A nanobody that binds this target has to solve two problems at once. One part of the surface is a greasy hollow of leucine, isoleucine, methionine and proline, which rewards nonpolar bulk. Around it lies a polar rim with acidic, basic and amide side chains, where each charge needs a suitable partner.

The target is an HTH gntR-type domain-containing protein from Eubacteriales; GntR-type domains are typically DNA-binding modules of bacterial transcription regulators. Nothing here was measured in a lab: the structures are modelled, and each effect is called from how a structure prediction model scores the interface.

Target sequence: MLGINYRDGRPIYEQVVDEIEQMVVHGVLEVDSQLPSVRQMAAELSINPNTIQRAYSELENRGVIYSVKGKGNFVSPNAGALRERRVSELKQQLTELACTARELGISNAQLVQWLTGEGEDK

Starting nanobody sequence: EVQLVESGGGLVQPGGSLRLSCAASGFTISNYAMAWFRQAPGKEREGVSGIYVSFGSTYYADSVKGRFTISSDNAKNTVYLQMNSLRPEDTAVYYCARNSGDGDGLDDESGADYWGKGTLVTVSS

The predicted pose of the binder on its target:
Amino acid sequence: MLGINYRDGRPIYEQVVDEIEQMVVHGVLEVDSQLPSVRQMAAELSINPNTIQRAYSELENRGVIYSVKGKGNFVSPNAGALRERRVSELKQQLTELACTARELGISNAQLVQWLTGEGEDK
Amino acid sequence: EVQLVESGGGLVQPGGSLRLSCAASGFTISNYAMAWFRQAPGKEREGVSGIYVSFGSTYYADSVKGRFTISSDNAKNTVYLQMNSLRPEDTAVYYCARNSGDGDGLDDESGADYWGKGTLVTVSS
């Protein structure tokens, strides 16, 4: 089920963070389910355990996972809020771009055309 | 109550195959890691294989890599160990265990909080 894309040119640490976050945001991983230990994940990916420790720390800092002393790392019950925050950020960015486009004289009809897959317009 | 019931053990010739099953009741396996351990006569119990059920990550002892495959069926609340290319040294009582996260990985029996009674696998001509 886990799909780390080794063909990606990004550092492995960033890929681990992004892949686990995406799995949580999209509901692939159940709330409160257990993630592999640092040792097990590092062995599976054939990478340094310190890299996994950093990735898990970043995921916890983002609220994607939580730690339980002596038991490991688990999917956070706050994962739904992460999706809502991501959607809100996208809405803000689209609104700002639309405002900029309108200042340049681009109509709302043209913007809708761009979003519907008419990517030939330059 | 938590129960783990192993099945599928038996006598098989070297090179043969067996599939072990661990049927779980009293909890949902998808929230846990599940593991197989084995104990050969006169030996200490050792980790064989494990799976973080929801995440899908797996562990295999070096002695079984490429021959054994762990899997789960969440609808049946059951974990499987497919054992291929069996050897006499695979002869052991095989135990299913639930990992509560207290250990340092799926090969660490101190992380297991519930155990099955075991199923005997004998590999002999």

In the starting model, the binder's Phe55 fills the hollow, touching the target's Leu2, Ile20, Leu29, Leu35, Pro36 and Met41. Binder Tyr52 lies beside it. On the rim, binder Ser30 hydrogen-bonds to target Glu30, binder Ser57 to target Glu44, and binder Asp107 forms a salt bridge with target Arg39. This start is the first template.

### Tyr52Arg

Binder Tyr52, in CDR2, rests against the target's Gln34, Leu35, Pro36 and Gln40, and its side chain hydrogen-bonds to the backbone of Ser37. Could a long, positively charged arginine do the same job?

The design ranks far lower, so the template keeps Tyr52. The model finds no trustworthy placement for Arg52. Probably a charged chain is a poor substitute for an aromatic ring beside Leu35 and Pro36.

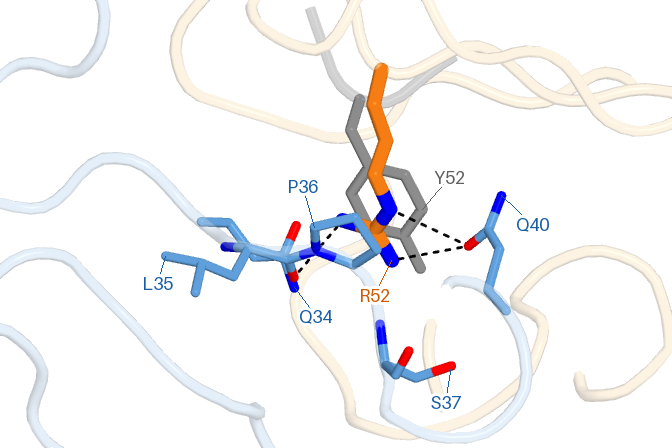
Close-up of Tyr52Arg with target residues Gln34, Leu35, Pro36, Ser37 and Gln40; the old side chain is gray, the new one orange and the target blue. Throughout, dashed lines are the polar contacts of just the one model drawn; a bond that most other predictions lack is treated as absent in the text.

### Ala33Gly + Asp107Glu

Binder Ala33, in CDR1, only grazes target Gln34, while binder Asp107, in CDR3, holds its salt bridge with target Arg39. What happens if the first loses its methyl group and the second grows by one carbon?

Computed binding stays about level, and the template is unchanged. Gly33 gains a backbone hydrogen bond to target Gln34, and binder Asn31 and Asn99 pick up bonds to Ser33 and Gln34. But Glu107 loses the salt bridge, and binder Asp104 loses its backbone bond to Arg39. Gains and losses may simply offset each other.

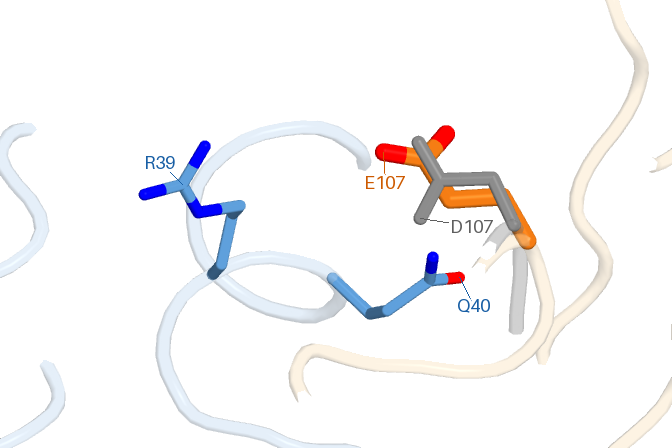
Close-up of Asp107Glu with target residues Arg39 and Gln40.

### Asn31Gly + Ala33Gly

Now Asp107 stays, and glycine goes in at two CDR1 positions. Binder Asn31 lightly touches the target's loop from Glu30 to Gln34, and Ala33 grazes Gln34. Does stripping both side chains cost contact or open something up?

The design ranks higher, and both swaps enter the template. Gly31 and Gly33 each make backbone hydrogen bonds with target Gln34. Elsewhere, binder Tyr52 and the backbone of Leu106 bond to Gln40, and Asn99 bonds to Gln34. Less bulk at 33 may let the loop backbone reach Gln34, though the pair was tested together and the credit cannot be divided.

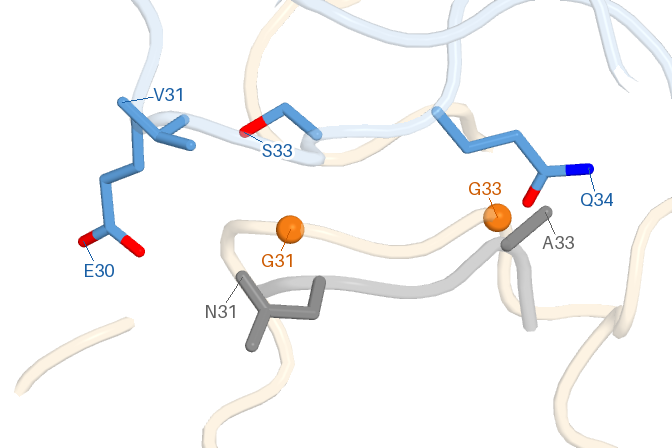
Close-up of Asn31Gly and Ala33Gly with target residues Glu30, Val31, Ser33 and Gln34.

### Gly31Asp

Binder Gly31 now pairs with target Gln34 backbone to backbone. If a side chain returns here, will an acidic one suit the spot?

Computed binding barely moves, and Gly31 stays. Asp31 keeps the backbone pairing, and binder Ser54 gains a side-chain bond to the backbone of target Glu30. Yet Asp31 also sits close to Glu30, and the repulsion between two negative charges may cancel the benefit.

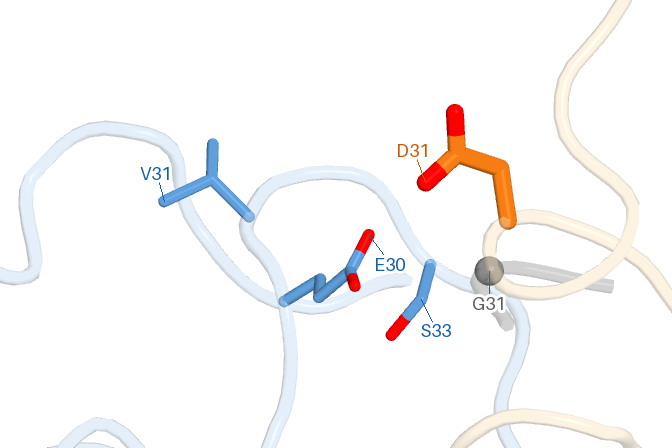
Close-up of Gly31Asp with target residues Glu30, Val31 and Ser33.

### Tyr52Phe + Phe55Thr

Binder Tyr52 bonds to target Gln40 and the Ser37 backbone while its ring covers Gln34, Leu35 and Pro36. Binder Phe55 fills the hollow formed by Ile20, Met23, Leu29, Leu35, Pro36 and Met41. Can the interface spare Tyr52's hydroxyl and Phe55's ring together?

This pair is predicted to weaken binding severely, and the template stands. Neither new residue gets a reliable position. Threonine is smaller and more polar than phenylalanine, so it probably fills a nonpolar hollow poorly; how much Tyr52Phe adds to the damage is unknown.

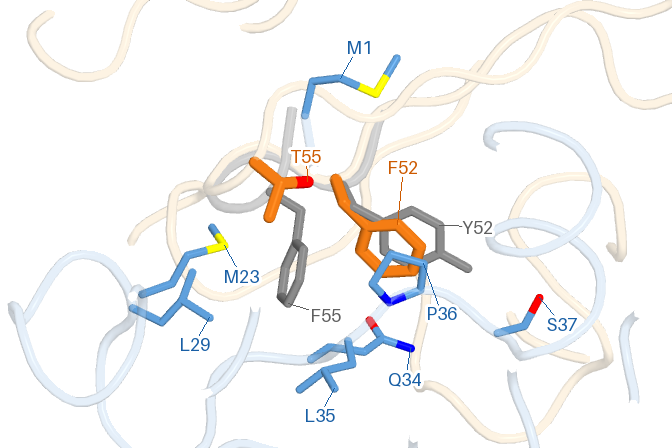
Close-up of Phe55Thr and Tyr52Phe laid onto the earlier design's pose, with target residues including Met23, Leu29, Gln34, Leu35, Pro36 and Ser37.

### Ser54Glu + Ser57Lys

Binder Ser54 lightly touches target Leu29 and Ser33, and binder Ser57 hydrogen-bonds to target Glu44. Would a lysine facing Glu44, with a glutamate at 54, turn modest contacts into stronger ones?

Computed binding goes down sharply, and both serines remain. The model cannot place either charged side chain with confidence. Glu54 would bring negative charge near target Glu30, one plausible cost, but the two swaps are not separated.

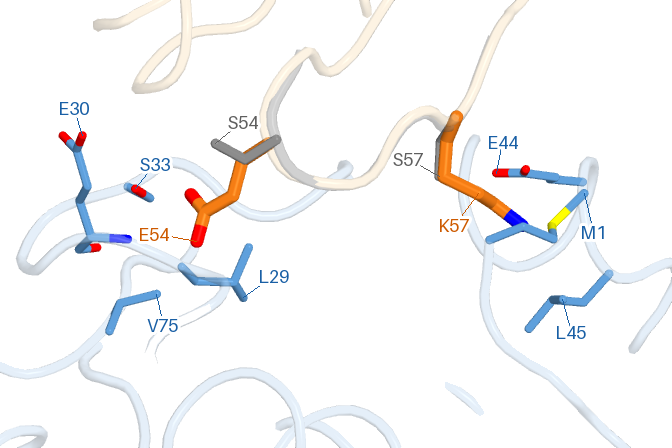
Close-up of Ser57Lys and Ser54Glu laid onto the earlier design's pose, with target residues including Leu29, Glu30, Ser33 and Glu44.

### Gly31Asn + Asn99His + Asp107Glu

Here binder Gly31 pairs with the backbone of target Gln34, Asn99 hydrogen-bonds to Gln34 through its side chain, and Asp107 holds Arg39. Can all three positions take a related or larger polar residue?

The design ranks lower, and none of the three is kept. Asn31 adds a bond to target Ser33 and keeps the backbone pairing, and Glu107 keeps the salt bridge. His99, however, only brushes Gln34, and binder Asp102 loses its contact with Lys71. The lost amide bond at 99 is a likely contributor, not a proven one.

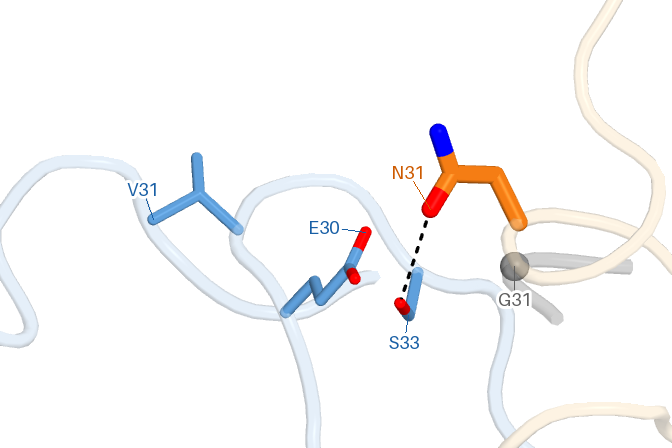
Close-up of Gly31Asn with target residues Glu30, Val31 and Ser33.

### Gly31Leu

Binder Gly31 offers the target only its backbone, paired with Gln34. What would a nonpolar side chain do at this polar edge?

Computed binding goes up by a large margin, and Leu31 joins the template. It rests against target Glu30 and Ser33 while keeping the backbone pairing. Binder Ser54 now bonds to Ser33 and the Glu30 backbone, and Asp104's backbone bonds to Ser37. Leucine probably helps by adding contact area that glycine lacks, without aspartate's charge.

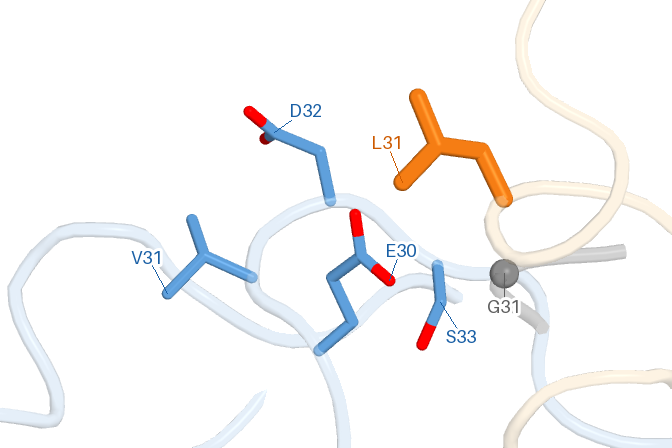
Close-up of Gly31Leu with target residues Glu30, Val31, Asp32 and Ser33.

### Ser100Gly + Ser110Ala + Ala112Leu

Binder Ser100 grazes target Gln34, Lys71 and Phe74. Ser110 and Ala112 have no steady contact with the target at all. Can swaps this far from the action matter?

The trio is predicted to strengthen binding, and all three swaps are carried forward. Binder Asp102 gains a backbone-to-backbone bond with target Gly70 but gives up a salt bridge with Lys71, and Asp104 loses its bond to Ser37. These mixed contacts do not explain the gain.

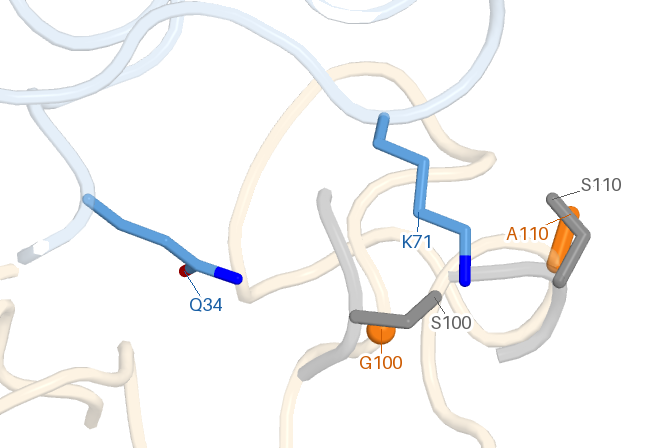
Close-up of Ser100Gly and Ser110Ala with target residues Gln34 and Lys71.

### Gly33Leu

Leucine suited position 31. Two residues along, binder Gly33 makes a backbone hydrogen bond to target Gln34. Will leucine work there too?

The design ranks far lower, and Gly33 stays. Leu33 merely skims Gln34 and loses the backbone bond. Binder Asn99's side-chain bond to Gln34 and Leu106's backbone bond to Gln40 vanish as well, while Tyr59 gains contact with Gln40. The larger side chain probably crowds a place where the backbone needs to come close.

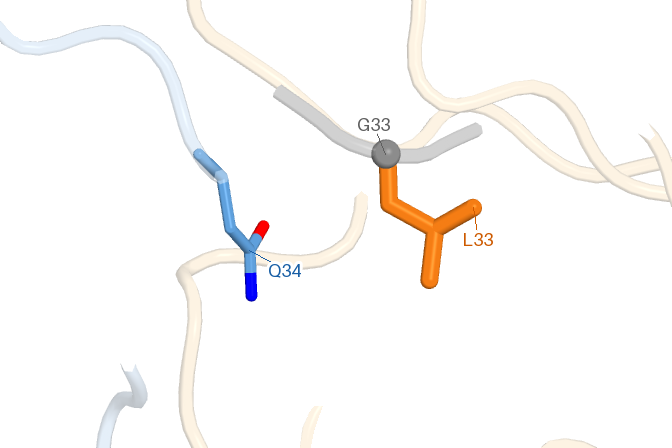
Close-up of Gly33Leu with target residue Gln34.

### Ser30Asn + Ser54Gly + Asn99Phe

Three polar binder residues change at once. Ser30 bonds to target Glu30, Ser54 to Ser33 and the Glu30 backbone, and Asn99 to Gln34 through both backbone and side chain. How much does the interface depend on them?

Computed binding falls steeply, and the template is untouched. All those bonds disappear, as do those from binder Tyr52 to Ser37, Ser57 to Glu44 and Leu106 to Gln40. Glycine and phenylalanine have no polar side-chain group to replace what was lost, though the share owed to each swap is unclear.

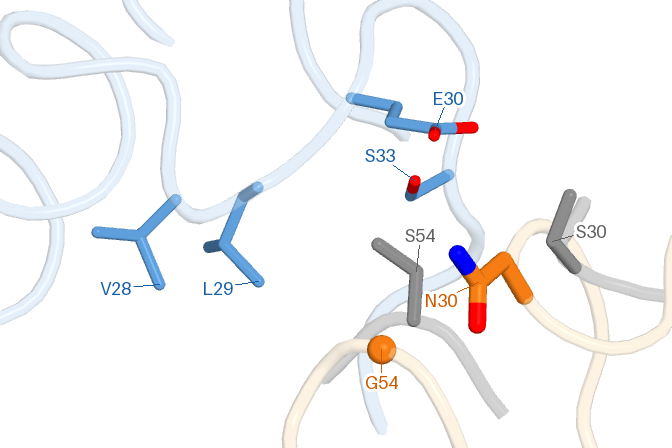
Close-up of Ser54Gly and Ser30Asn with target residues Val28, Leu29, Glu30 and Ser33.

### Ser54Tyr + Tyr59Lys

Binder Ser54 still holds target Ser33 and the Glu30 backbone, and binder Tyr59 lightly touches Gln40. Could a tyrosine at 54 keep a hydroxyl and add a ring, while lysine takes over at 59?

Binding is predicted to weaken greatly, so neither swap is adopted. Neither side chain is placed reliably. Tyrosine is much bulkier than serine and may not fit at 54, but Tyr59Lys could be equally to blame.

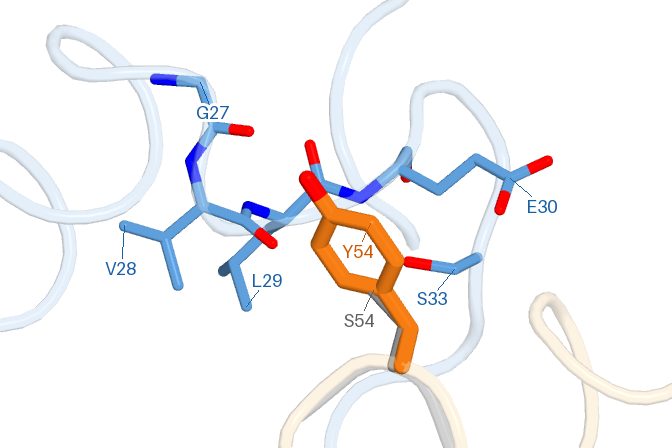
Close-up of Ser54Tyr laid onto the earlier design's pose, with target residues Gly27, Val28, Leu29, Glu30 and Ser33.

### Leu31Ile + Asp102Glu + Leu106Phe

These are conservative exchanges. Binder Leu31 rests against target Glu30 and Ser33, Asp102 pairs with the Gly70 backbone, and Leu106 covers Gln40 while its backbone bonds to it. Does keeping the chemical character keep the binding?

The design ranks far lower, and the template holds. Ile31 and Glu102 retain their main contacts, but Phe106 loses the backbone bond and only skims Gln40. Bonds from binder Tyr52, Asn99 and Asp104 to the target also go, despite new Tyr59 contacts with Gln40 and Glu44. The larger ring at 106 may disturb the fit, though no swap is isolated.

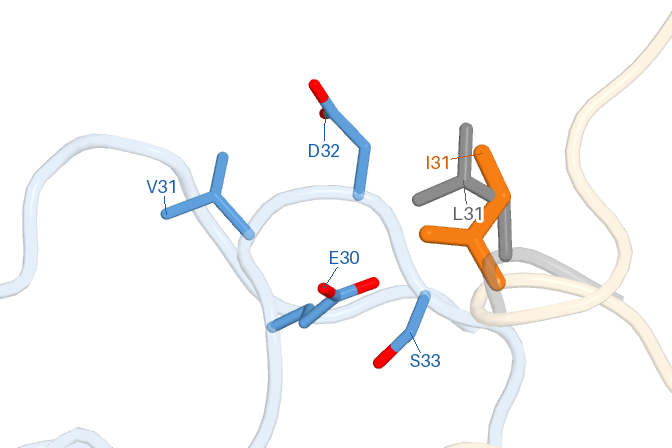
Close-up of Leu31Ile with target residues Glu30, Val31, Asp32 and Ser33.

### Tyr32Arg + Gly100Ala + Leu106Val

Binder Tyr32 grazes target Gln34, Gly100 grazes Gln34 and Lys71, and Leu106 both covers and bonds to Gln40. What if 106 shrinks instead, alongside small changes in contact at the other two?

Computed binding goes down, and all three are dropped. Val106 keeps its backbone bond but not its side-chain cover over Gln40, perhaps because it is smaller. Binder Asp102 regains the Lys71 salt bridge and Asp107 bonds to Gln40, so new polar contacts do not guarantee a better rank.

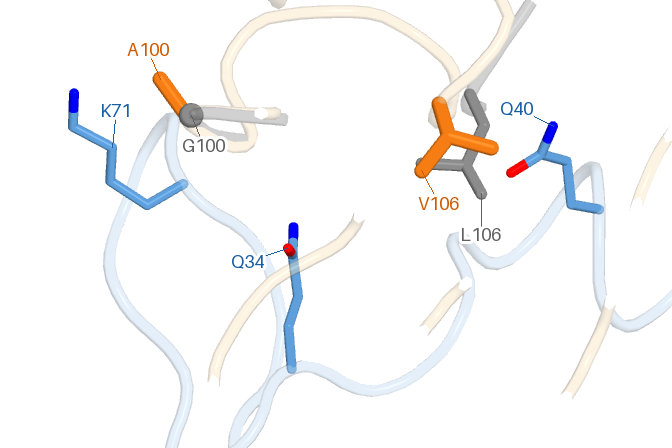
Close-up of Leu106Val and Gly100Ala with target residues Gln34, Gln40 and Lys71.

### Phe55Asp + Gly101Glu

Binder Phe55 still occupies the hollow, against Leu2, Ile20, Met23, Leu29, Pro36 and Met41. Binder Gly101 grazes target residues from Gln34 to Gly72. Can acids serve at both places?

The answer is a large predicted loss, and the template stays put. Neither acid gets a dependable position. A charged aspartate is a poor match for a nonpolar hollow, the likeliest reason, although Gly101Glu came with it.

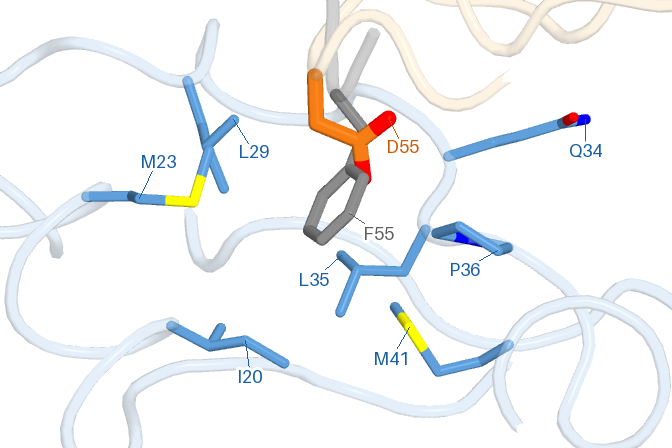
Close-up of Phe55Asp laid onto the earlier design's pose, with target residues Ile20, Met23, Leu29, Gln34, Leu35, Pro36 and Met41.

### Tyr59Arg

Binder Tyr59 lightly touches target Gln40. Might a longer, charged arginine get more from it?

The swap ranks far lower, and Tyr59 remains. Arg59 does lie against Gln40, yet binder Phe55 loses Ile20, Asn99 loses its side-chain bond to Gln34, and Asp104 loses its backbone bond to Arg39. The contacts do not show why one swap has such wide effects.

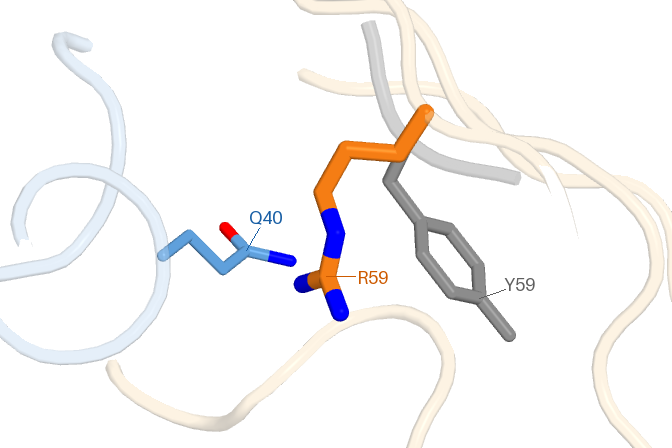
Close-up of Tyr59Arg with target residue Gln40.

### What this target wants

The overall best is the template left standing, which carries Asn31Leu, Ala33Gly, Ser100Gly, Ser110Ala and Ala112Leu relative to the start. It ranks far higher than the start, with a moderately confident predicted interface.

Final design sequence: EVQLVESGGGLVQPGGSLRLSCAASGFTISLYGMAWFRQAPGKEREGVSGIYVSFGSTYYADSVKGRFTISSDNAKNTVYLQMNSLRPEDTAVYYCARNGGDGDGLDDEAGLDYWGKGTLVTVSS

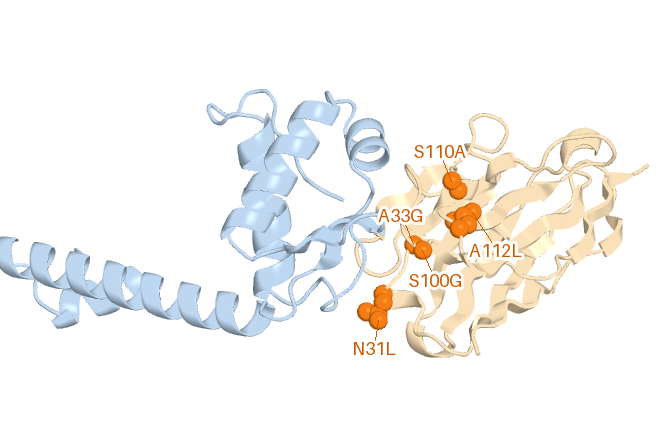
The whole final complex, with the target pale blue, the binder pale orange and the side chains that differ from the start shown as orange spheres.

The predictions favor a large aromatic residue at binder position 55 for the target's nonpolar hollow; threonine and aspartate both fared badly, though each had a partner swap. At 52 they favor tyrosine, which combines a ring with hydrogen bonding. Arginine alone failed there, while phenylalanine was never tested alone.

In CDR1, leucine at 31 is the clearest single gain, and aspartate brought none. Position 33 wants glycine, since leucine alone was costly. Small, polar serine is favored at 54, and serine also at 30 and 57, where it bonds to target Glu30 and Glu44. Asparagine is favored at 99 for Gln34, and leucine at 106 for Gln40, but the evidence at all these serine, asparagine and leucine 106 positions comes from combined swaps.

Keep tyrosine at 59, where arginine alone did great harm. Asp104 and Asp107 both face target Arg39 with a suitable charge; 104 was never varied, and glutamate at 107 showed no benefit in mixed company. Above all, avoid placing charge in the hollow, bulk at 33, or more negative charge beside target Glu30.